Mutating a minibinder against a nucleotidyltransferase domain-containing protein from the DPANN group

Target sequence: MVQKTAQIKNLELATKFKKKIGKSIDLDRFILFGSRAGSGFRQDSDFDLLIISKDFEKIPWYKRAGRFYLMWDEDYPLEILCYTPEEIERRKGKVGIISEAMQKGVEI

Starting binder sequence: SEKAEIRRFRVELKFLQRMKRHVEESPADTDDKRKILAYLTEVVAEAERVFKSGDIKKVRAFHKKYSNAAILLVLENPNQ

Computed backbone of the complex, before any changes:
């Protein structure tokens, strides 16, 4: 049995969720960011996810994330950011959580 | 176990609070947004009271009233 690091488990859980939500939307990008993308996380740390899909274009911002929160089966806290590729492009180079996620996150 | 159920409910409360925050942060000023936000405000307030109580019977009653299917229905169809 191959011994897995805690970081490998984080990637496996995020990949499982990506596959689950990909049944309902066409994903352009899916990024794990925050502490669980690195090595400085605790067991109670959030999963921080950036979900990028052009399918969000016709969905008002306030309706984008709710169903995905309800689809998460894990006993870990979850934070979800939902953007279109165009919205990400407009934020390119700006300081903030999106820039951090794009620079330091792990693309799944 | 009942203790594990209550611990899982804390995670669920965080999900509900983040759903509400996501809606609050939208710049939209529509009737749909207002109805969804009012509903999630009610759901979160009840979840907070239930969690504070530590009462597993109240947690189970919460899930009967606010099942995932019920919440999703309101999020997708706030006028129905």
């Amino acid at each position: 049995m191959v011994q897995k690091t805690a970081q490998i488990k984080n990637l496996e859980l995020a990949t499982k969720f990506k596959k689950k939500i990909g049944k309902s939307i066409d994903l352009d990008r899916f990024i794990l960011f925050g502490s669980r993308a690195g090595s400085g996380f605790r067991q109670d740390s959030d999963f921080d996810l950036l979900i990028i899909s052009k399918d969000f274009e016709k969905i008002p911002w306030y309706k984008r994330a709710g169903r995905f929160y309800l689809m998460w089966d894990e006993d870990y806290p979850l934070e979800i950011l939902c953007y279109t590729p165009e919205e990400i492009e407009r934020r390119k180079g700006k300081v903030g959580i999106i820039s951090e996620a794009m620079q330091k996150g792990v693309e799944i | 176990s009942e203790k594990a159920e209550i611990r899982r409910f804390r995670v669920e409360l965080k999900f509900l609070q983040r759903m509400k925050r996501h809606v609050e942060e939208s710049p939209a000023d529509t009737d749909d947004k207002r109805k969804i936000l009012a509903y999630l405000t009610e759901v979160v307030a009840e979840a907070e009271r239930v969690f504070k109580s530590g009462d597993i019977k109240k947690v189970r009653a919460f899930h009967k009233k606010y099942s995932n299917a019920a919440i999703l229905l309101v999020l997708e169809n706030p006028n129905q």

All structures and binding outcomes here are computed predictions, not measurements.

Problem: The binder's Glu76, in helix 4, forms a salt bridge with the target's Arg67. What is the predicted binding outcome of E76Y?

Solution: A reduction. The variant has no reliable modelled pose, so its contacts are unknown. Neutral tyrosine cannot replace the charge pairing, which probably matters.

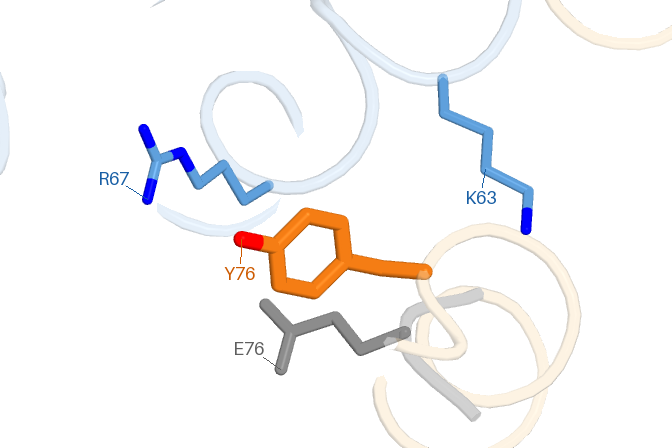
E76Y near the target's Lys63 and Arg67, with the old side chain gray, the new one orange and target residues blue. These views use one predicted model apiece and draw its polar contacts as dashes; only those that persist from model to model count as bonds in the text.

Problem: The binder's Arg8, in helix 1, only grazes the target's Asp75. What is the predicted consequence of R8Q?

Solution: Reduced binding, with no dependable pose. So faint a contact explains little, though glutamine may forfeit a longer-range attraction to the aspartate.

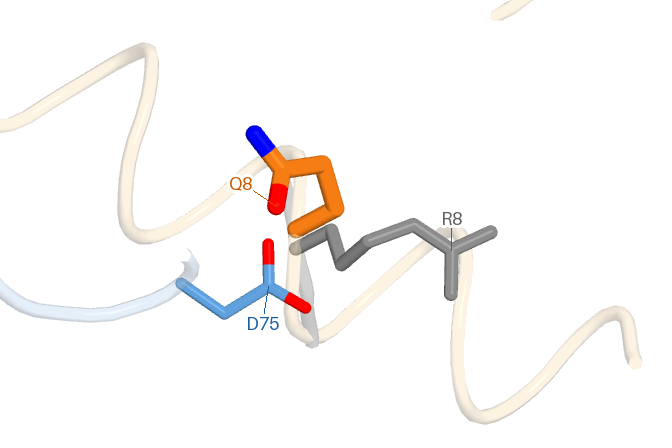
R8Q overlaid on the earlier pose, beside the target's Asp75.

Problem: E76K replaces the binder glutamate that pairs with the target's Arg67. Does this variant show enhanced predicted affinity over the running best?

Solution: No, diminished. Again the placement is uncertain. Lysine removes the salt bridge and probably adds repulsion from the arginine.

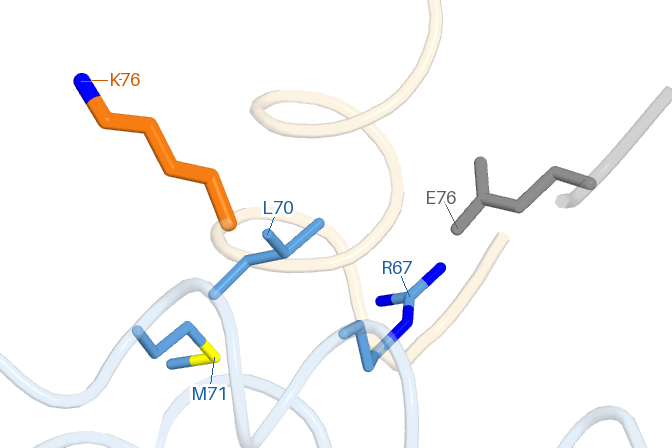
E76K overlaid on the earlier pose, with the target's Arg67, Leu70 and Met71.

Problem: The binder's Leu72, in helix 4, rests against the target's Arg67 and Leu70. Is L72Y a predicted downgrade from the running best?

Solution: Yes, a downgrade. No trustworthy pose emerges. A rigid ring with a polar tip may be too large for the space leucine fills.

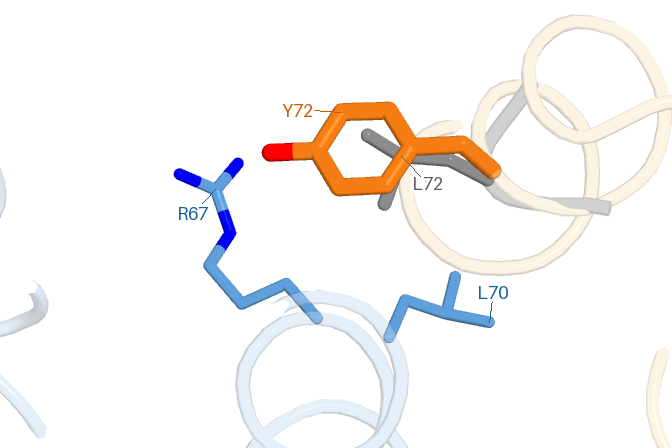
L72Y overlaid on the earlier pose, with the target's Arg67 and Leu70.

Problem: The binder's Lys33, in helix 2, lies against the target's Tyr62. Is K33R expected to improve, impair or maintain binding?

Solution: It likely improves binding, and K33R is carried forward. Arginine keeps the Tyr62 contact. Elsewhere, the binder's Arg8 gains hydrogen bonds to the target backbone at Trp72 and Glu74, while the binder's Ser26 and Ala28 lose contact with the target's Trp61 and Tyr62, respectively. The benefit may come from a small resettling of the whole binder.

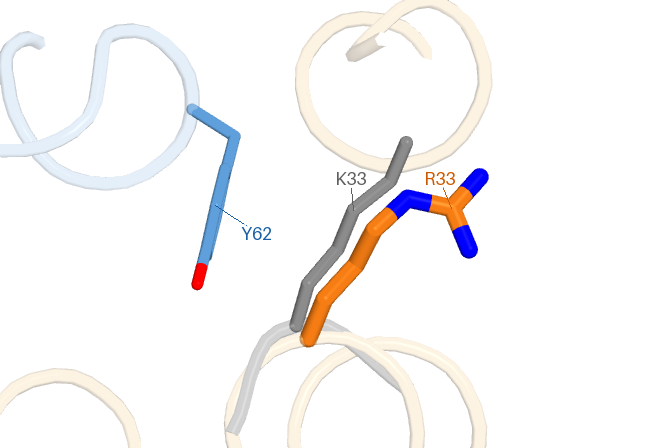
K33R beside the target's Tyr62.

Problem: L72V shortens the binder leucine that meets the target's Arg67 and Leu70. What is the predicted binding outcome?

Solution: A reduction. Valine hardly reaches either residue, and a new hydrogen bond from the binder's Asp32 to the target's Tyr62 does not compensate. With tyrosine also faring worse, this site seems to favor leucine's intermediate size.

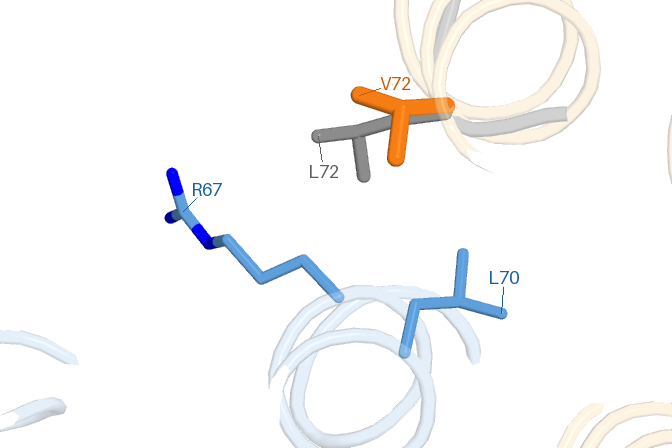
L72V with the target's Arg67 and Leu70.

Problem: The binder's Phe15, in helix 1, touches the target's Tyr69, Trp72 and Leu78. How is F15I predicted to affect binding?

Solution: Greatly enhanced binding, and F15I joins K33R in the running best. Isoleucine touches only Tyr69, but other binder residues adjust. Met19 trades the target's Gly66 for Leu70, and His22 gains contact with the target's Tyr62 and a hydrogen bond to its Trp61 backbone. The smaller side chain may let helix 1 seat better along its length.

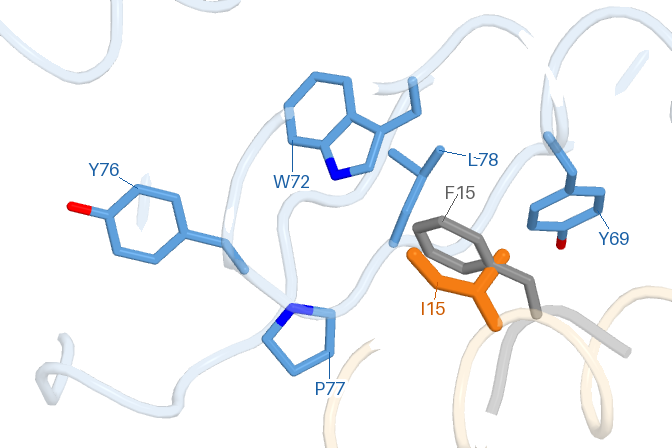
F15I with the target's Tyr69, Trp72, Tyr76, Pro77 and Leu78.

Problem: The binder's Leu75, in helix 4, covers the target's Gly66. Is predicted affinity enhanced in the L75F variant?

Solution: No, diminished. Phenylalanine reaches the target's Lys63 as well as Gly66, but the binder's His22 loses its hydrogen bond to Trp61, and both it and the binder's Asp32 leave Tyr62. Glycine allows close approach, and a bulky ring may disturb that fit.

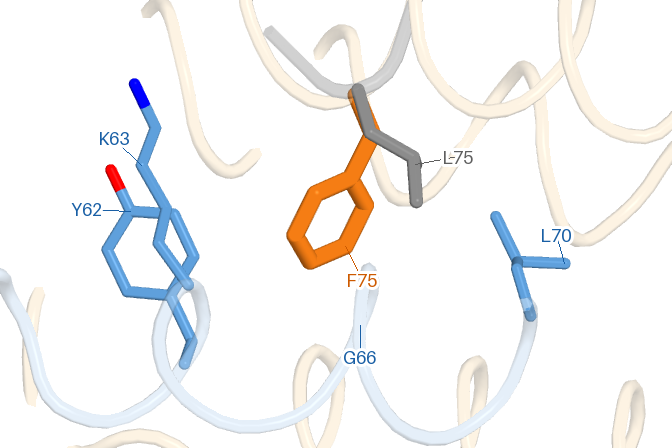
L75F with the target's Tyr62, Lys63, Gly66 and Leu70.

Problem: In the binder carrying K33R + F15I, Glu76 still pairs with the target's Arg67. Should E76Y now be considered a downgrade in predicted binding?

Solution: Yes, a large one. Tyrosine leans against Arg67 and hydrogen-bonds to the target's Lys63 backbone, but the salt bridge is gone. The binder's His22 also abandons the target's Trp61 for Tyr69. Every replacement so far points to a need for negative charge at binder position 76.

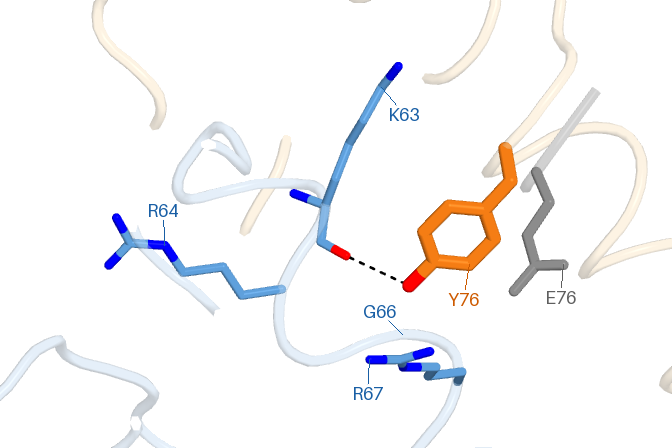
E76Y with the target's Lys63, Arg64, Gly66 and Arg67.

Problem: The binder's Arg33 lies against the target's Tyr62. Would R33A be expected to improve, impair or maintain binding?

Solution: It likely maintains binding, and the running best keeps arginine. Alanine still touches Tyr62, although the binder's Ala28 no longer does. In this background, the long charged side chain appears dispensable.

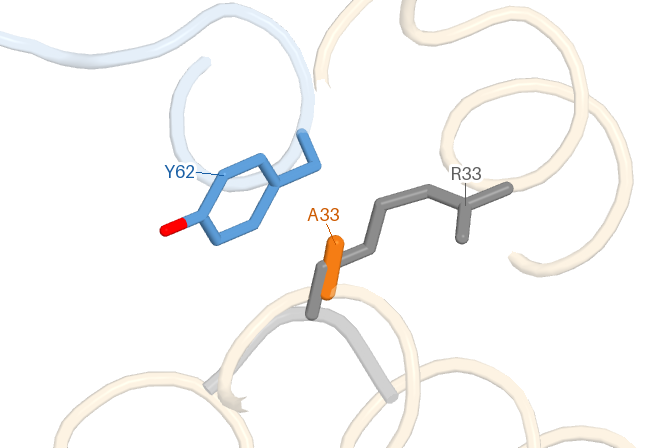
R33A beside the target's Tyr62.

Problem: The binder's Ile71, in helix 4, contacts the target's Leu70. What binding outcome is predicted for I71M?

Solution: No meaningful shift, so isoleucine stays. Methionine keeps the contact, while the binder's Arg18 and Asp32 add packing against the target's Glu79 and Lys63, respectively. Either hydrophobic side chain seems adequate beside Leu70.

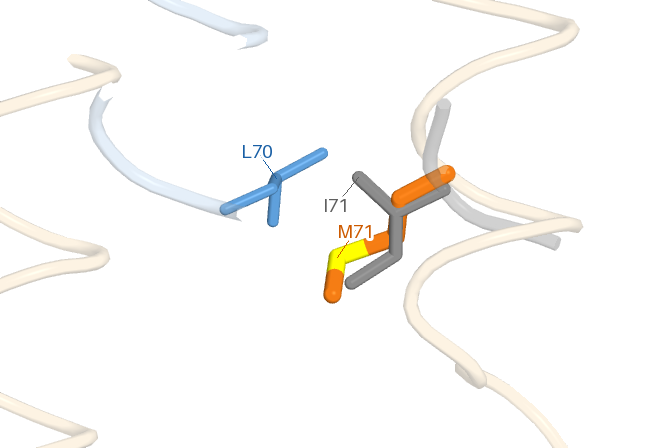
I71M beside the target's Leu70.

Problem: The binder's Ser26, in the loop after helix 1, touches the target's Trp61 and Tyr62. What is the expected binding consequence of S26T?

Solution: Sharply reduced binding. The binder shifts position, and threonine makes no lasting target contact. The binder's His22 loses its Trp61 hydrogen bond and Tyr62 contact, and its Arg18 leaves the target's Tyr69. Threonine's extra methyl group may crowd a tight spot or reshape the loop.

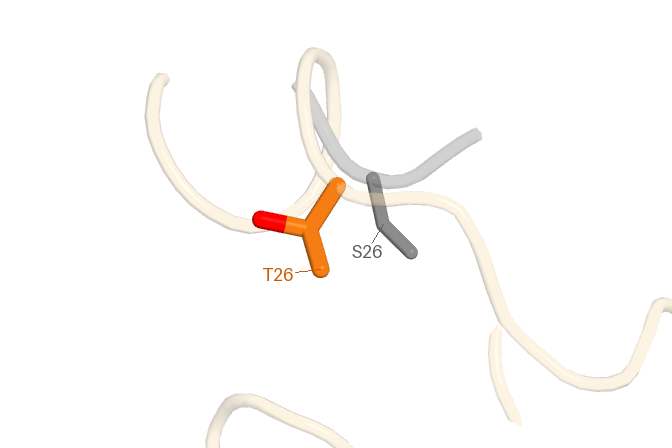
S26T, with the earlier binder overlaid on the variant's pose.

Problem: The binder's Met19, in helix 1, spans the target's Tyr69 and Leu70. Does M19L show enhanced predicted affinity over the running best?

Solution: No, diminished. Leucine keeps Tyr69 but meets the target's Gly66 instead of Leu70. Methionine's longer, unbranched chain probably bridges the original pair more easily.

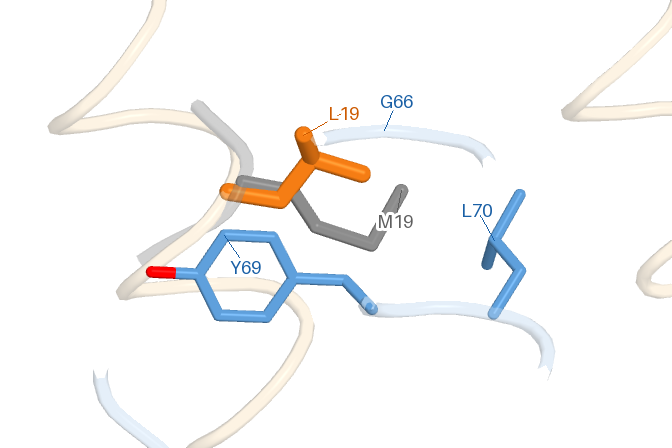
M19L with the target's Gly66, Tyr69 and Leu70.

Problem: The binder's His22, in helix 1, hydrogen-bonds to the target's Trp61 backbone and nestles among Trp61, Tyr62 and Ala65. Is H22I predicted to be a downgrade?

Solution: Yes, a downgrade. Isoleucine touches the target's Tyr62 and Tyr69 but loses Trp61 and Ala65. Histidine offers a flat ring and polar nitrogens, a combination that seems to suit this aromatic patch with its accessible backbone.

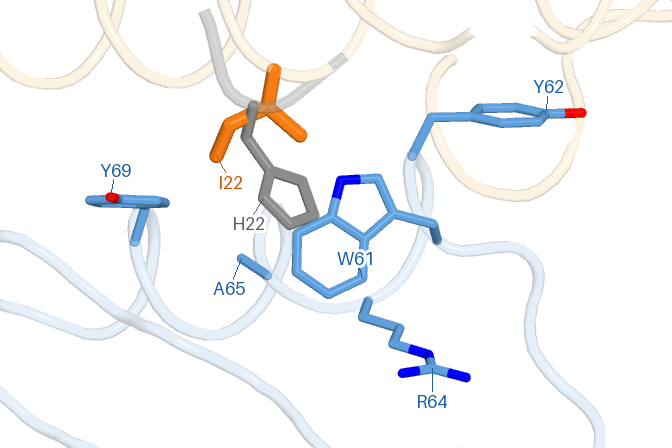
H22I with the target's Trp61, Tyr62, Arg64, Ala65 and Tyr69.

Problem: The binder's Asn68, in helix 4, touches the target's Leu70 and hydrogen-bonds to its backbone. Do the predictions suggest that N68V improves, impairs or maintains binding?

Solution: It likely impairs binding severely. Valine only brushes Leu70 and has no polar group to make the hydrogen bond. Although the target residue is hydrophobic, its backbone appears to need a polar partner.

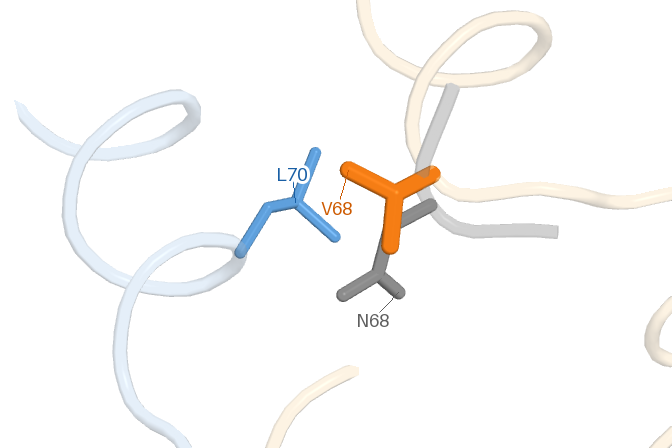
N68V beside the target's Leu70.

Problem: In the binder's helix 1, Ile15 contacts the target's Tyr69, and Glu25 skims its Trp61. What is the predicted binding outcome of I15R + E25L?

Solution: A large reduction, with no credible pose. Placing a long, charged arginine where compact isoleucine does well is a plausible cause, but the two mutations cannot be separated.

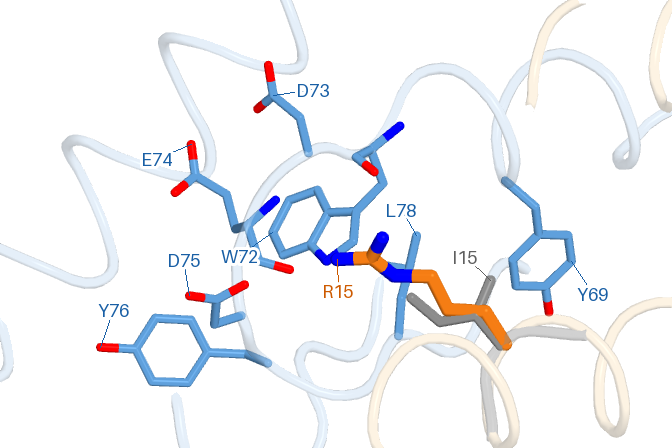
I15R overlaid on the earlier pose, among target residues including Tyr69, Trp72, Asp75 and Leu78.

Problem: The binder's Arg21, in helix 1, forms a salt bridge with the target's Glu79, and its loop residue Ala28 touches the target's Tyr62. What consequence is predicted for R21L + A28F?

Solution: Reduced binding. Neither new residue keeps a stable target contact. The binder's Glu25 gains contact with the target's Trp61, but its His22 loses both the Trp61 hydrogen bond and the Tyr62 contact. The missing salt bridge, the bulkier loop or both could be responsible.

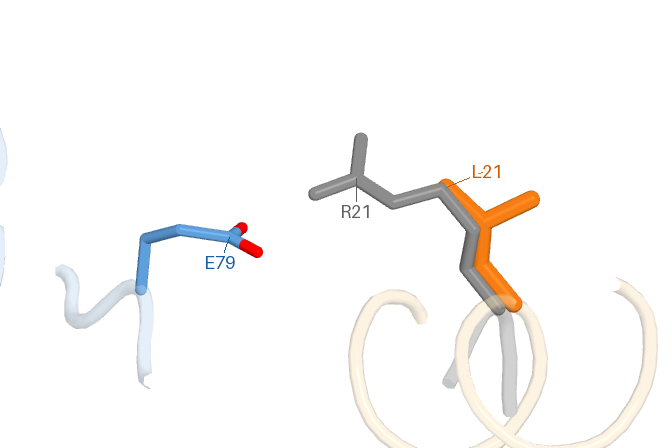
R21L with the target's Glu79.

Problem: The binder's Arg18, in helix 1, forms salt bridges with the target's Asp46 and Glu79 and touches Tyr69. The binder's Asp32, in helix 2, touches the target's Tyr62 and pairs with Lys63. Does R18A + D32E show enhanced predicted affinity?

Solution: Yes, enhanced, and both mutations are kept. Alanine gives up the two salt bridges but still touches Tyr69. Glutamate retains aspartate's contacts, adding a hydrogen bond to Tyr62 and packing against Lys63. Its extra reach may help, as may a smaller residue beside Tyr69, but neither mutation is tested alone.

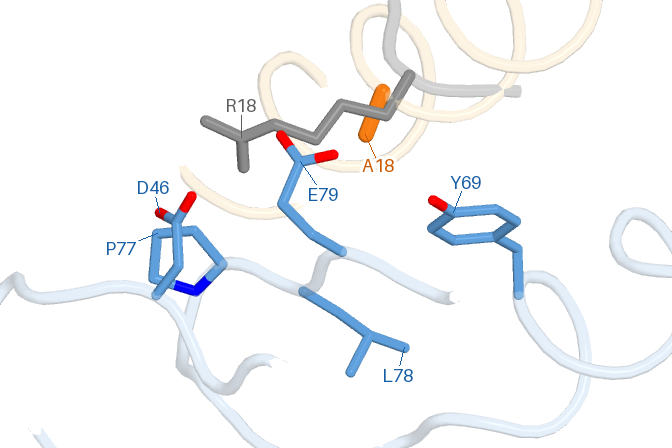
R18A with the target's Asp46, Tyr69, Pro77, Leu78 and Glu79.

The best design overall carries F15I + R18A + D32E + K33R. It has a confidently modelled interface and far better predicted binding than the starting binder.

Final binder sequence: SEKAEIRRFRVELKILQAMKRHVEESPADTDERRKILAYLTEVVAEAERVFKSGDIKKVRAFHKKYSNAAILLVLENPNQ

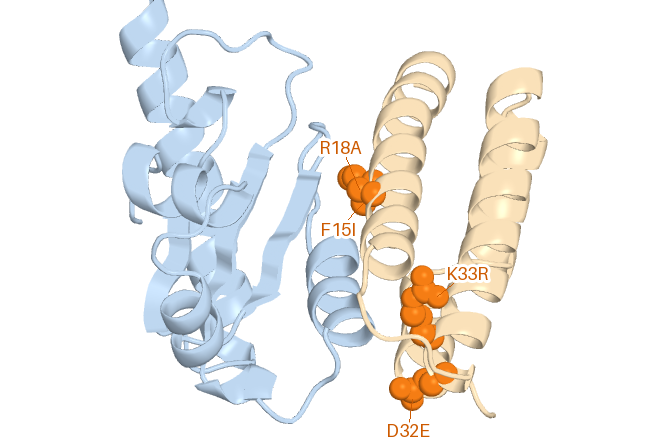
The final complex, with the target pale blue, the binder pale orange and side chains that differ from the start as orange spheres.

The predictions favor a binder that closely follows the target's helical surface from Trp61 to Leu70. In the binder's helix 1, they favor compact, hydrophobic Ile15 against the target's Tyr69, flexible Met19 across Tyr69 and Leu70, and His22 hydrogen-bonded to the Trp61 backbone. That bond disappears in several variants predicted to bind less well. The following loop does better with small Ser26 than with threonine.

In the binder's helix 4, the predictions favor polar Asn68 for the target's Leu70 backbone, medium-sized Leu72 and Leu75 for close packing, and acidic Glu76 opposite the target's Arg67. Glu32, facing the target's Lys63, and Ala18 are supported only as a pair, while Arg8 is preferred to glutamine near the target's Asp75. Binder position 33 tolerates alanine, and position 71 tolerates methionine.

The changes to avoid, on these predictions, are aromatic rings at binder positions 15, 72 and 75, a shorter side chain at 72, branched replacements at 19 and 26, nonpolar residues at 22 and 68, and loss of the negative charge at 76.